# Side-chain changes in a minibinder against a phage terminase

The target is the putative phage terminase large subunit from Klebsiella pneumoniae.

Target sequence: MAKKTLTRAERNILWCERNIYIPEGKFVGQPLKMAEFMKDDFRAIFDNKHGTRRAIISRGRKNAKTVETAMLMLLYLVGPEAAPNSQLYSAARSRDQAAILFNLASKMCRMNPVLMQYVAIKDSAKEIHCPELGSYYRALSAEATTAYGFSPRFVAHDELGQVRGRETRFMKRWKPPPLHRITLFR

Starting minibinder sequence: MEVEVLKEYRDKDGNLMAILRVREEGREPSRDEAFLEVLEKYGDPPKLGPYKNKDGDWIAIVLLEKAQ

Modelled complex:
């Protein structure tokens, strides 16, 4: 018997599992089945009664955290969390580290030919655009994090335990070991 | 709740796509309600959206038929 309601997390999990394929590794190209800890993260982010402004993704191996972060970014770029004119960012300590999330998200897009009709990938700029919504994702290094747009909707920080600088409204004090941190703006 | 097909079109790979508008008389559906209505009617989540356009309508894009 099919239920007529979905929670916000359930909706987002369903979208990810129907639109995202495993981007790298032995099982590349197969539909992505979210691990239970990823589903728990989604429930904690999207179904809590107080709203989520920041999320820390600390479980799983590094590549699993990066996969989860890419899924969250795509939800806000083209999925059920998307809104017109959204600015989405990821930030890492170095340009090579910043490229990791971008490359993974780009592979997820390229593996879905229908989704590729709604995104434009700009490899040299490390950007993924949704022209229909006027939204974009941009990967930044720590050297360029002060170049954020006016009102980002989503910011992901990869391996942030080592970065220190002037506080912004979407950053918190660093903790070692590095964690994936997601800041959601409204 | 009503789902109106605003446009059907073939994308550049030949897939048949539809642009949908989700409305309900007398109230504004939530994003979750619009998503669920599209999922129920088409058997798959939208490929884009649902998102609110400048007129306040929920818009979604769905795949109707893969290219042959």
């Amino acid at each position: 018997m099919a239920k007529k309601t979905l929670t916000r997390a359930e909706r987002n999990i369903l979208w990810c599992e129907r639109n995202i394929y495993i981007p790298e590794g032995k099982f590349v190209g197969q539909p992505l089945k979210m691990a239970e800890f990823m589903k728990d993260d989604f429930r904690a982010i999207f179904d809590n009664k107080h709203g989520t402004r920041r999320a820390i993704i600390s479980r799983g191996r590094k590549n699993a955290k990066t996969v989860e972060t890419a899924m969250l970014m795509l939800l806000y770029l083209v999925g059920p969390e998307a809104a017109p004119n959204s600015q989405l960012y990821s930030a890492a300590r170095s340009r090579d580290q910043a490229a990791i999330l971008f490359n993974l998200a780009s592979k997820m897009c390229r593996m879905n030919p229908v989704l590729m009709q709604y995104v434009a990938i700009k490899d040299s700029a490390k950007e993924i655009h949704c022209p229909e919504l006027g939204s974009y994702y941009r990967a930044l290094s720590a050297e360029a994090t002060t170049a954020y747009g006016f009102s980002p909707r989503f910011v992901a920080h990869d391996e942030l335990g080592q970065v220190r600088g002037r506080e912004t409204r979407f950053m918190k004090r660093w903790k070692p070991p590095p964690l994936h941190r997601i800041t959601l703006f409204r | 709740m009503e789902v109106e097909v605003l446009k059907e079109y073939r994308d550049k790979d030949g897939n048949l796509m539809a642009i949908l508008r989700v409305r309900e008389e007398g109230r504004e559906p939530s994003r979750d309600e619009a998503f669920l209505e599209v999922l129920e009617k088409y058997g798959d989540p939208p490929k884009l959206g649902p998102y609110k356009n400048k007129d306040g309508d929920w818009i979604a894009i769905v795949l109707l038929e893969k290219a042959q």

Every structure and every change in binding described here is a computational prediction, not an experimental observation.

## 1. D13→K/E40→F

Predicted affinity falls with D13→K/E40→F. In the starting design, binder D13 sits in a loop and only grazes target P113 and Q117, while E40, in the binder's first helix, brushes target K3 and K4.

Removing two acids and adding a lysine makes the binder more positive, which may be unwelcome near those target lysines. However, the variant cannot be placed reliably on the target, so its contacts offer no test of that idea. The starting design remains the parent sequence, the best so far and the basis for the next variant.

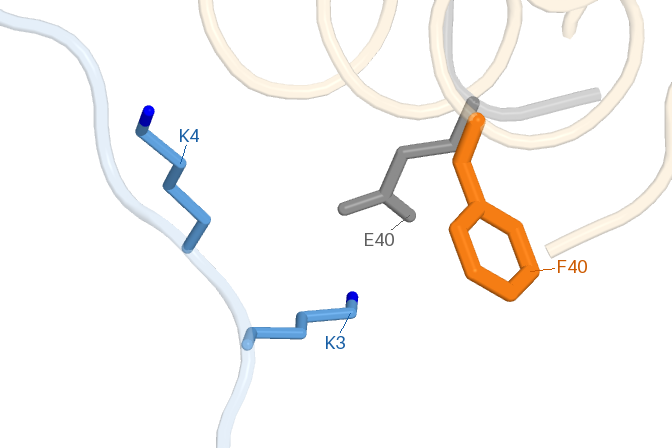
E40→F beside target K3 and K4, with the old side chain in gray, the new one in orange and target residues in blue. In every panel, a dashed line is a polar contact in that particular model; the description keeps to bonds found in a majority of the models.

## 2. R31→Y/L36→I

The variant R31→Y/L36→I is expected to be a weaker binder. Both positions lie in the first helix. Binder R31 rests against target R11 and hydrogen-bonds to the backbone of target P80 and A82, while L36 leans on target L6.

R31 looks awkward because its positive charge lies near target R11 and R153. Tyrosine removes that repulsion, but probably cannot reproduce arginine's hydrogen bonds, and isoleucine branches closer to the backbone than leucine. With no dependable model of this complex, either change could be responsible, and neither is kept.

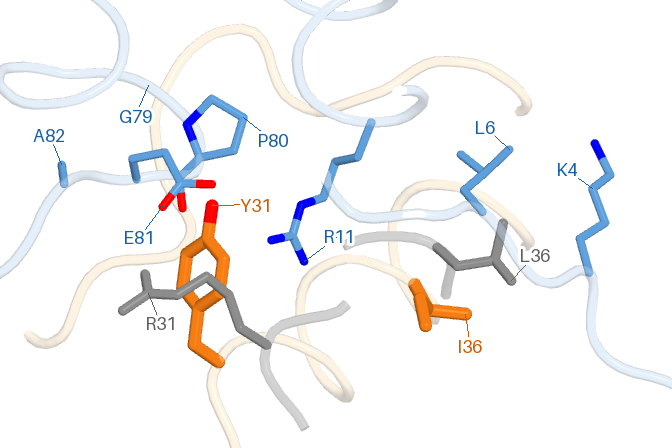
R31→Y/L36→I with target K4, L6, R11, G79, P80, E81 and A82.

## 3. D32→E/F35→Y

Together, D32→E/F35→Y are predicted to be harmful. In the parent's first helix, D32 forms a salt bridge with target R11, and F35 nestles against target L6, R11 and P80.

Both changes are conservative, yet glutamate moves the charge farther out, and tyrosine adds a hydroxyl that is costly to bury without a partner. These are only possible causes, since the variant's position on the target is uncertain. The parent sequence stands.

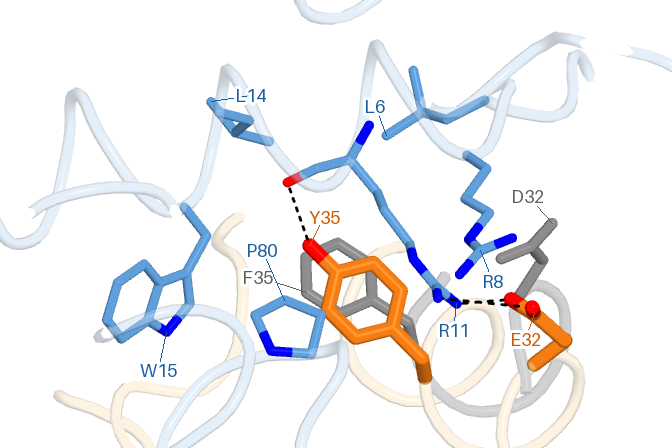
D32→E/F35→Y among target L6, R8, R11, L14, W15 and P80.

## 4. Y9→H/Y51→L

By the score, Y9→H/Y51→L is inferior to the parent sequence. Binder Y9, on the first strand, hydrogen-bonds to target Y118. Binder Y51, on the third, hydrogen-bonds to target E132 and touches target L133.

The shorter histidine may not reach its partner, and leucine has neither a ring nor a hydroxyl. No trustworthy arrangement emerges to show which loss matters, and both tyrosines stay.

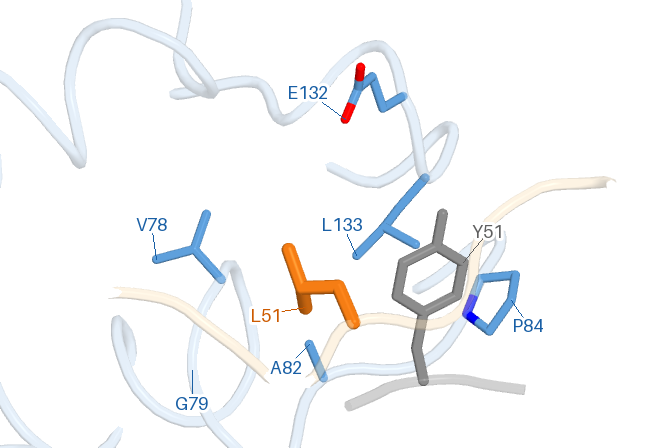
Y51→L near target V78, G79, A82, P84, E132 and L133.

## 5. L48→H

Predicted affinity is essentially unchanged by L48→H. The binder's loop leucine contacts target V78, Y118 and E132. Histidine still meets V78 and Y118, and adds a hydrogen bond to the V78 backbone.

Elsewhere, binder D11 gains a hydrogen bond to target Q117. In exchange, binder K12 and P45 lose their packing against target Q117 and W15, respectively, and K47 loses its hydrogen bond to target N19. The gains and losses appear to cancel, so a new hydrogen bond need not mean progress. The change is not carried forward.

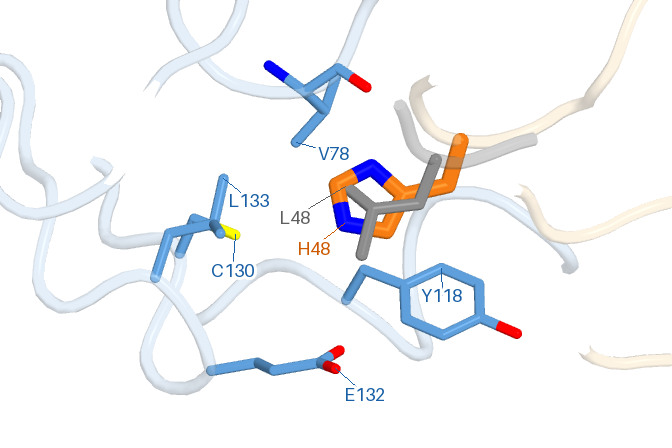
L48→H with target V78, Y118, C130, E132 and L133.

## 6. K12→W/P50→E

With K12→W/P50→E, predicted affinity falls. Both are binder loop positions: K12 lies against target Q117, and P50 makes glancing contact with target P80 and A82.

Tryptophan may be too bulky here, and replacing proline frees a backbone that may benefit from being stiff. The variant has no well-defined placement to support either reading, and the parent sequence is retained.

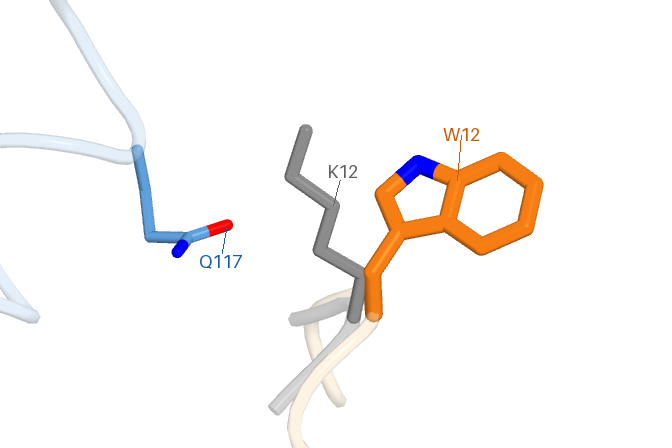
K12→W beside target Q117, with the variant laid onto the parent's pose.

## 7. L39→F/P45→K

A weaker binder is expected from L39→F/P45→K. In the parent, helix residue L39 touches target L14, and loop residue P45 fits against target L14, W15 and R18.

Lysine swaps a compact, nonpolar ring for a flexible positive side chain near target R18, while phenylalanine needs more room than leucine. Repulsion and crowding are both plausible, although the new contacts cannot be assigned with confidence. Both changes are dropped.

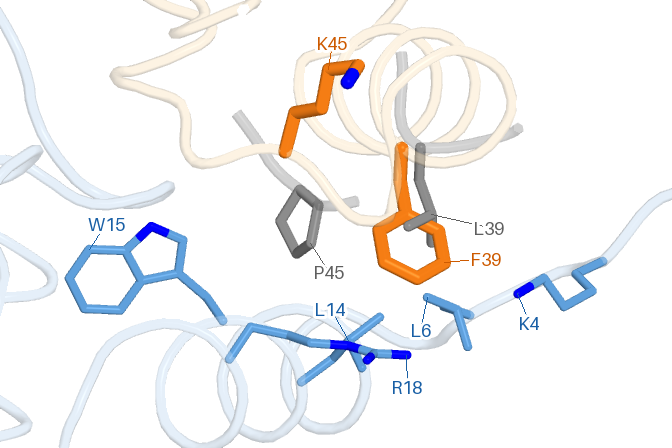
L39→F/P45→K alongside target K4, L6, L14, W15 and R18.

## 8. K47→L/G49→K

The loop changes K47→L/G49→K are predicted to be harmful as a pair. Binder K47 hydrogen-bonds to target N19 and rests on target V114, while G49 makes a backbone-to-backbone hydrogen bond with target V78.

A leucine side chain cannot hydrogen-bond, and replacing glycine may obstruct the close approach of the two backbones. This reasoning rests on the parent's structure, because the variant finds no convincing fit. The parent sequence holds.

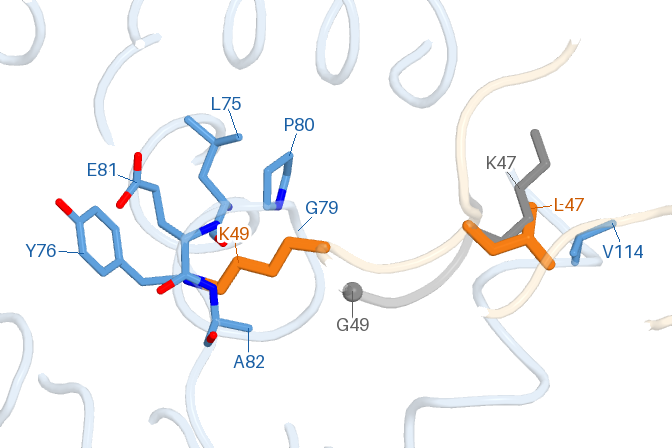
K47→L/G49→K superimposed on the parent's pose, with target L75, Y76, G79, P80, E81, A82 and V114.

## 9. F35→L/E40→L

Predicted affinity falls for the helix variant F35→L/E40→L. Leucine at 35 offers less surface than the aromatic ring that meets target L6, R11 and P80. Leucine at 40 removes a negative charge near target K3 and K4.

The binding geometry is again unresolved. Both positions have now appeared in two unfavorable variants, but never alone, so neither can take the blame individually. F35 and E40 remain.

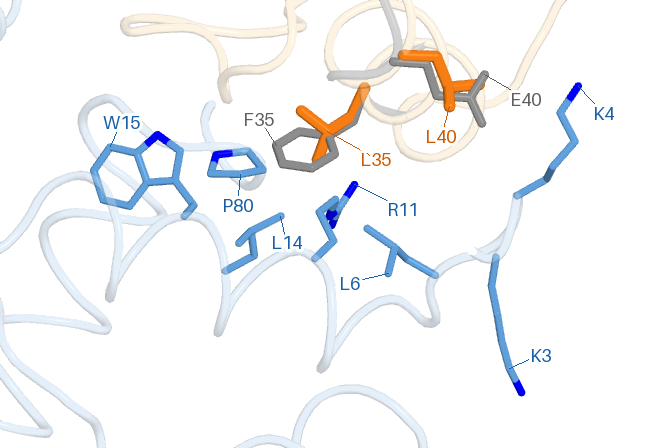
F35→L/E40→L overlaid on the parent's pose, with target K3, K4, L6, R11, L14, W15 and P80.

## 10. K47→R

On its own, K47→R is inferior by the score. Arginine preserves the charge of this loop position, but its broad, flat end may fit poorly where lysine meets target N19 and V114.

No reliable complex is available to confirm this. Still, the single change suggests that positive charge alone is not enough here, and the lysine is kept.

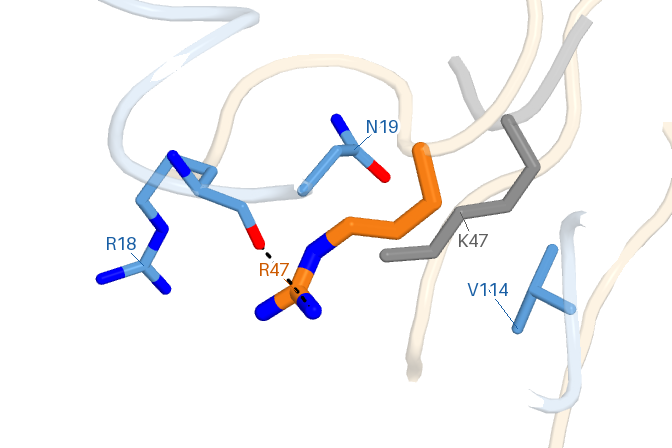
K47→R near target R18, N19 and V114.

## 11. D11→A/L48→V

Predicted affinity rises with D11→A/L48→V. On the binder's first strand, D11 presses against target Q117, which alanine only skims. In the loop, valine keeps leucine's contact with target Y118 but gives up target V78 and E132. Binder K12 also stops packing against Q117.

The contacts shrink, so they do not explain the gain, and the effects of the two changes cannot be separated. Both enter the new parent sequence.

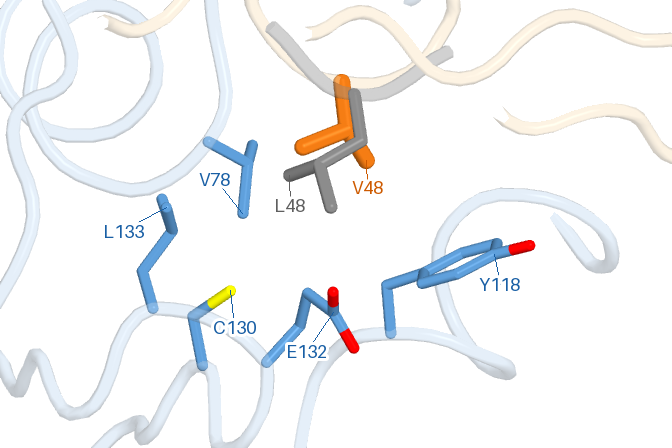
L48→V with target V78, Y118, C130, E132 and L133.

## 12. D32→T

The D32→T variant is expected to be a much stronger binder. Aspartate at this helix position forms a salt bridge with target R11. Threonine hydrogen-bonds to the same arginine and also packs against it and target L6, although binder L39 loses contact with target L14.

A likely reason is that threonine's short side chain suits a mixed surface: its hydroxyl serves the arginine's polar end, while its methyl group can meet nearby nonpolar atoms. That combination seems worth more here than an opposite charge. T32 joins the parent sequence.

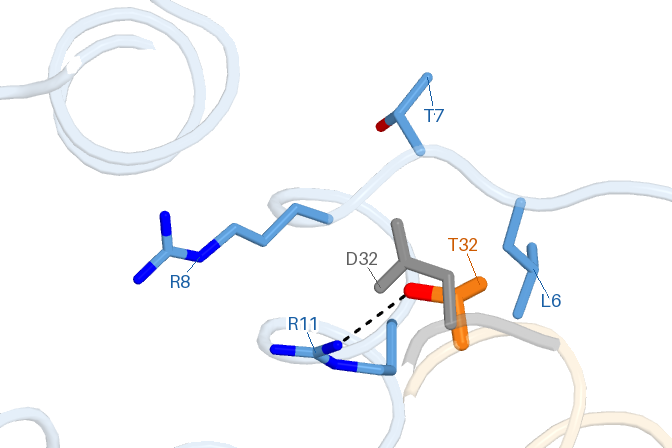
D32→T facing target L6, T7, R8 and R11.

## 13. I19→T/N53→D

The pair I19→T/N53→D is predicted to be helpful. Binder I19, on the second strand, has only marginal contact with target E132, and threonine has no persistent target contact. Position 53, on the third strand, has none before or after.

Direct contacts therefore do not account for the result; an effect on the binder's own structure or overall charge is possible. Both changes are carried forward.

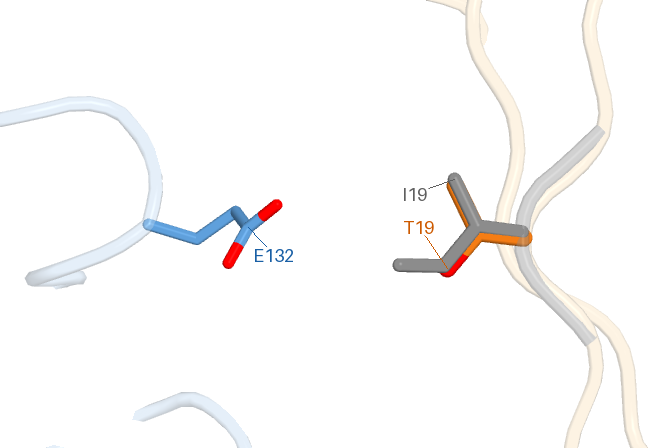
I19→T near target E132.

## 14. Y51→F

Predicted affinity falls with Y51→F. In the current parent, this strand tyrosine lies against target P84 and L133, and phenylalanine does the same. Elsewhere, binder V48 gains contact with target V78, while K12 loses a backbone hydrogen bond to target Q117.

It is tempting to blame the starting design's hydrogen bond from Y51 to target E132, but that is not among the current parent's contacts. The hydroxyl seems to matter, perhaps indirectly through how the binder sits. Y51 stays.

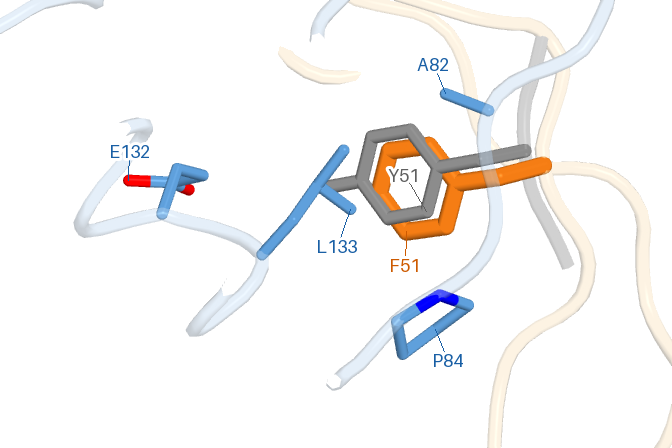
Y51→F beside target A82, P84, E132 and L133.

## 15. T32→R

By the score, T32→R is far inferior. Threonine's packing and hydrogen bond disappear, and arginine merely brushes target L6, T7, R8 and R11. Binder R31 and F35 lose their packing against target P80 and W15, respectively, though L39 regains target L14.

A long, positive side chain is probably repelled by target R8 and R11, disturbing its neighbors on the helix. This fits the predicted order at this position: threonine, then aspartate, then arginine. T32 is retained.

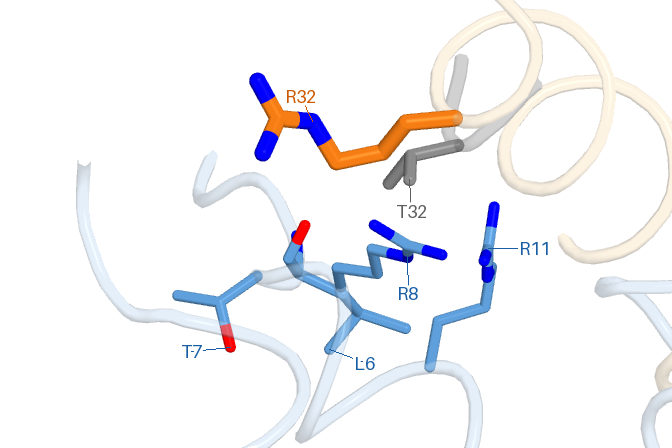
T32→R facing target L6, T7, R8 and R11.

## The final design and what the target favors

The best design is variant 13, which carries D11→A/I19→T/D32→T/L48→V/N53→D. Its predicted affinity is far above that of the start, and its interface is modelled with confidence.

Final sequence: MEVEVLKEYRAKDGNLMATLRVREEGREPSRTEAFLEVLEKYGDPPKVGPYKDKDGDWIAIVLLEKAQ

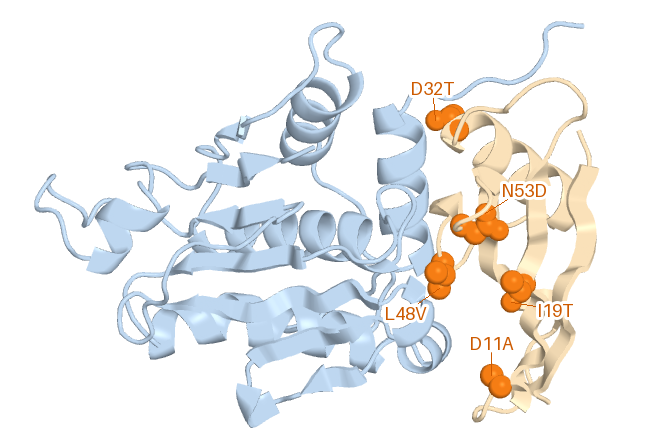
The whole final complex, with the target in pale blue, the binder in pale orange and side chains that differ from the start as orange spheres.

The predictions most clearly favor threonine at binder position 32, a small side chain that both packs and hydrogen-bonds in the patch formed by target L6 and R11. Around it, the favored helix keeps R31 bonding to the backbone of target P80 and A82, aromatic F35 spanning target L6, R11, L14, W15 and P80, and nonpolar L36 against target T5 and L6.

In the following loop, acidic D44 and compact P45 meet target R18, while the backbones of P46 and G49 bond to target W15 and V78. Lysine is favored over arginine at 47, beside target V114. Binder Y9, M17, V48 and I61 gather around target Y118, with position 48 tolerating some variety, and tyrosine is favored over phenylalanine at 51, against target P84 and L133.

Above all, the predictions argue against arginine at 32. They also caution against replacing binder Y9, R31, F35, P45 or G49, though that evidence comes only from paired changes.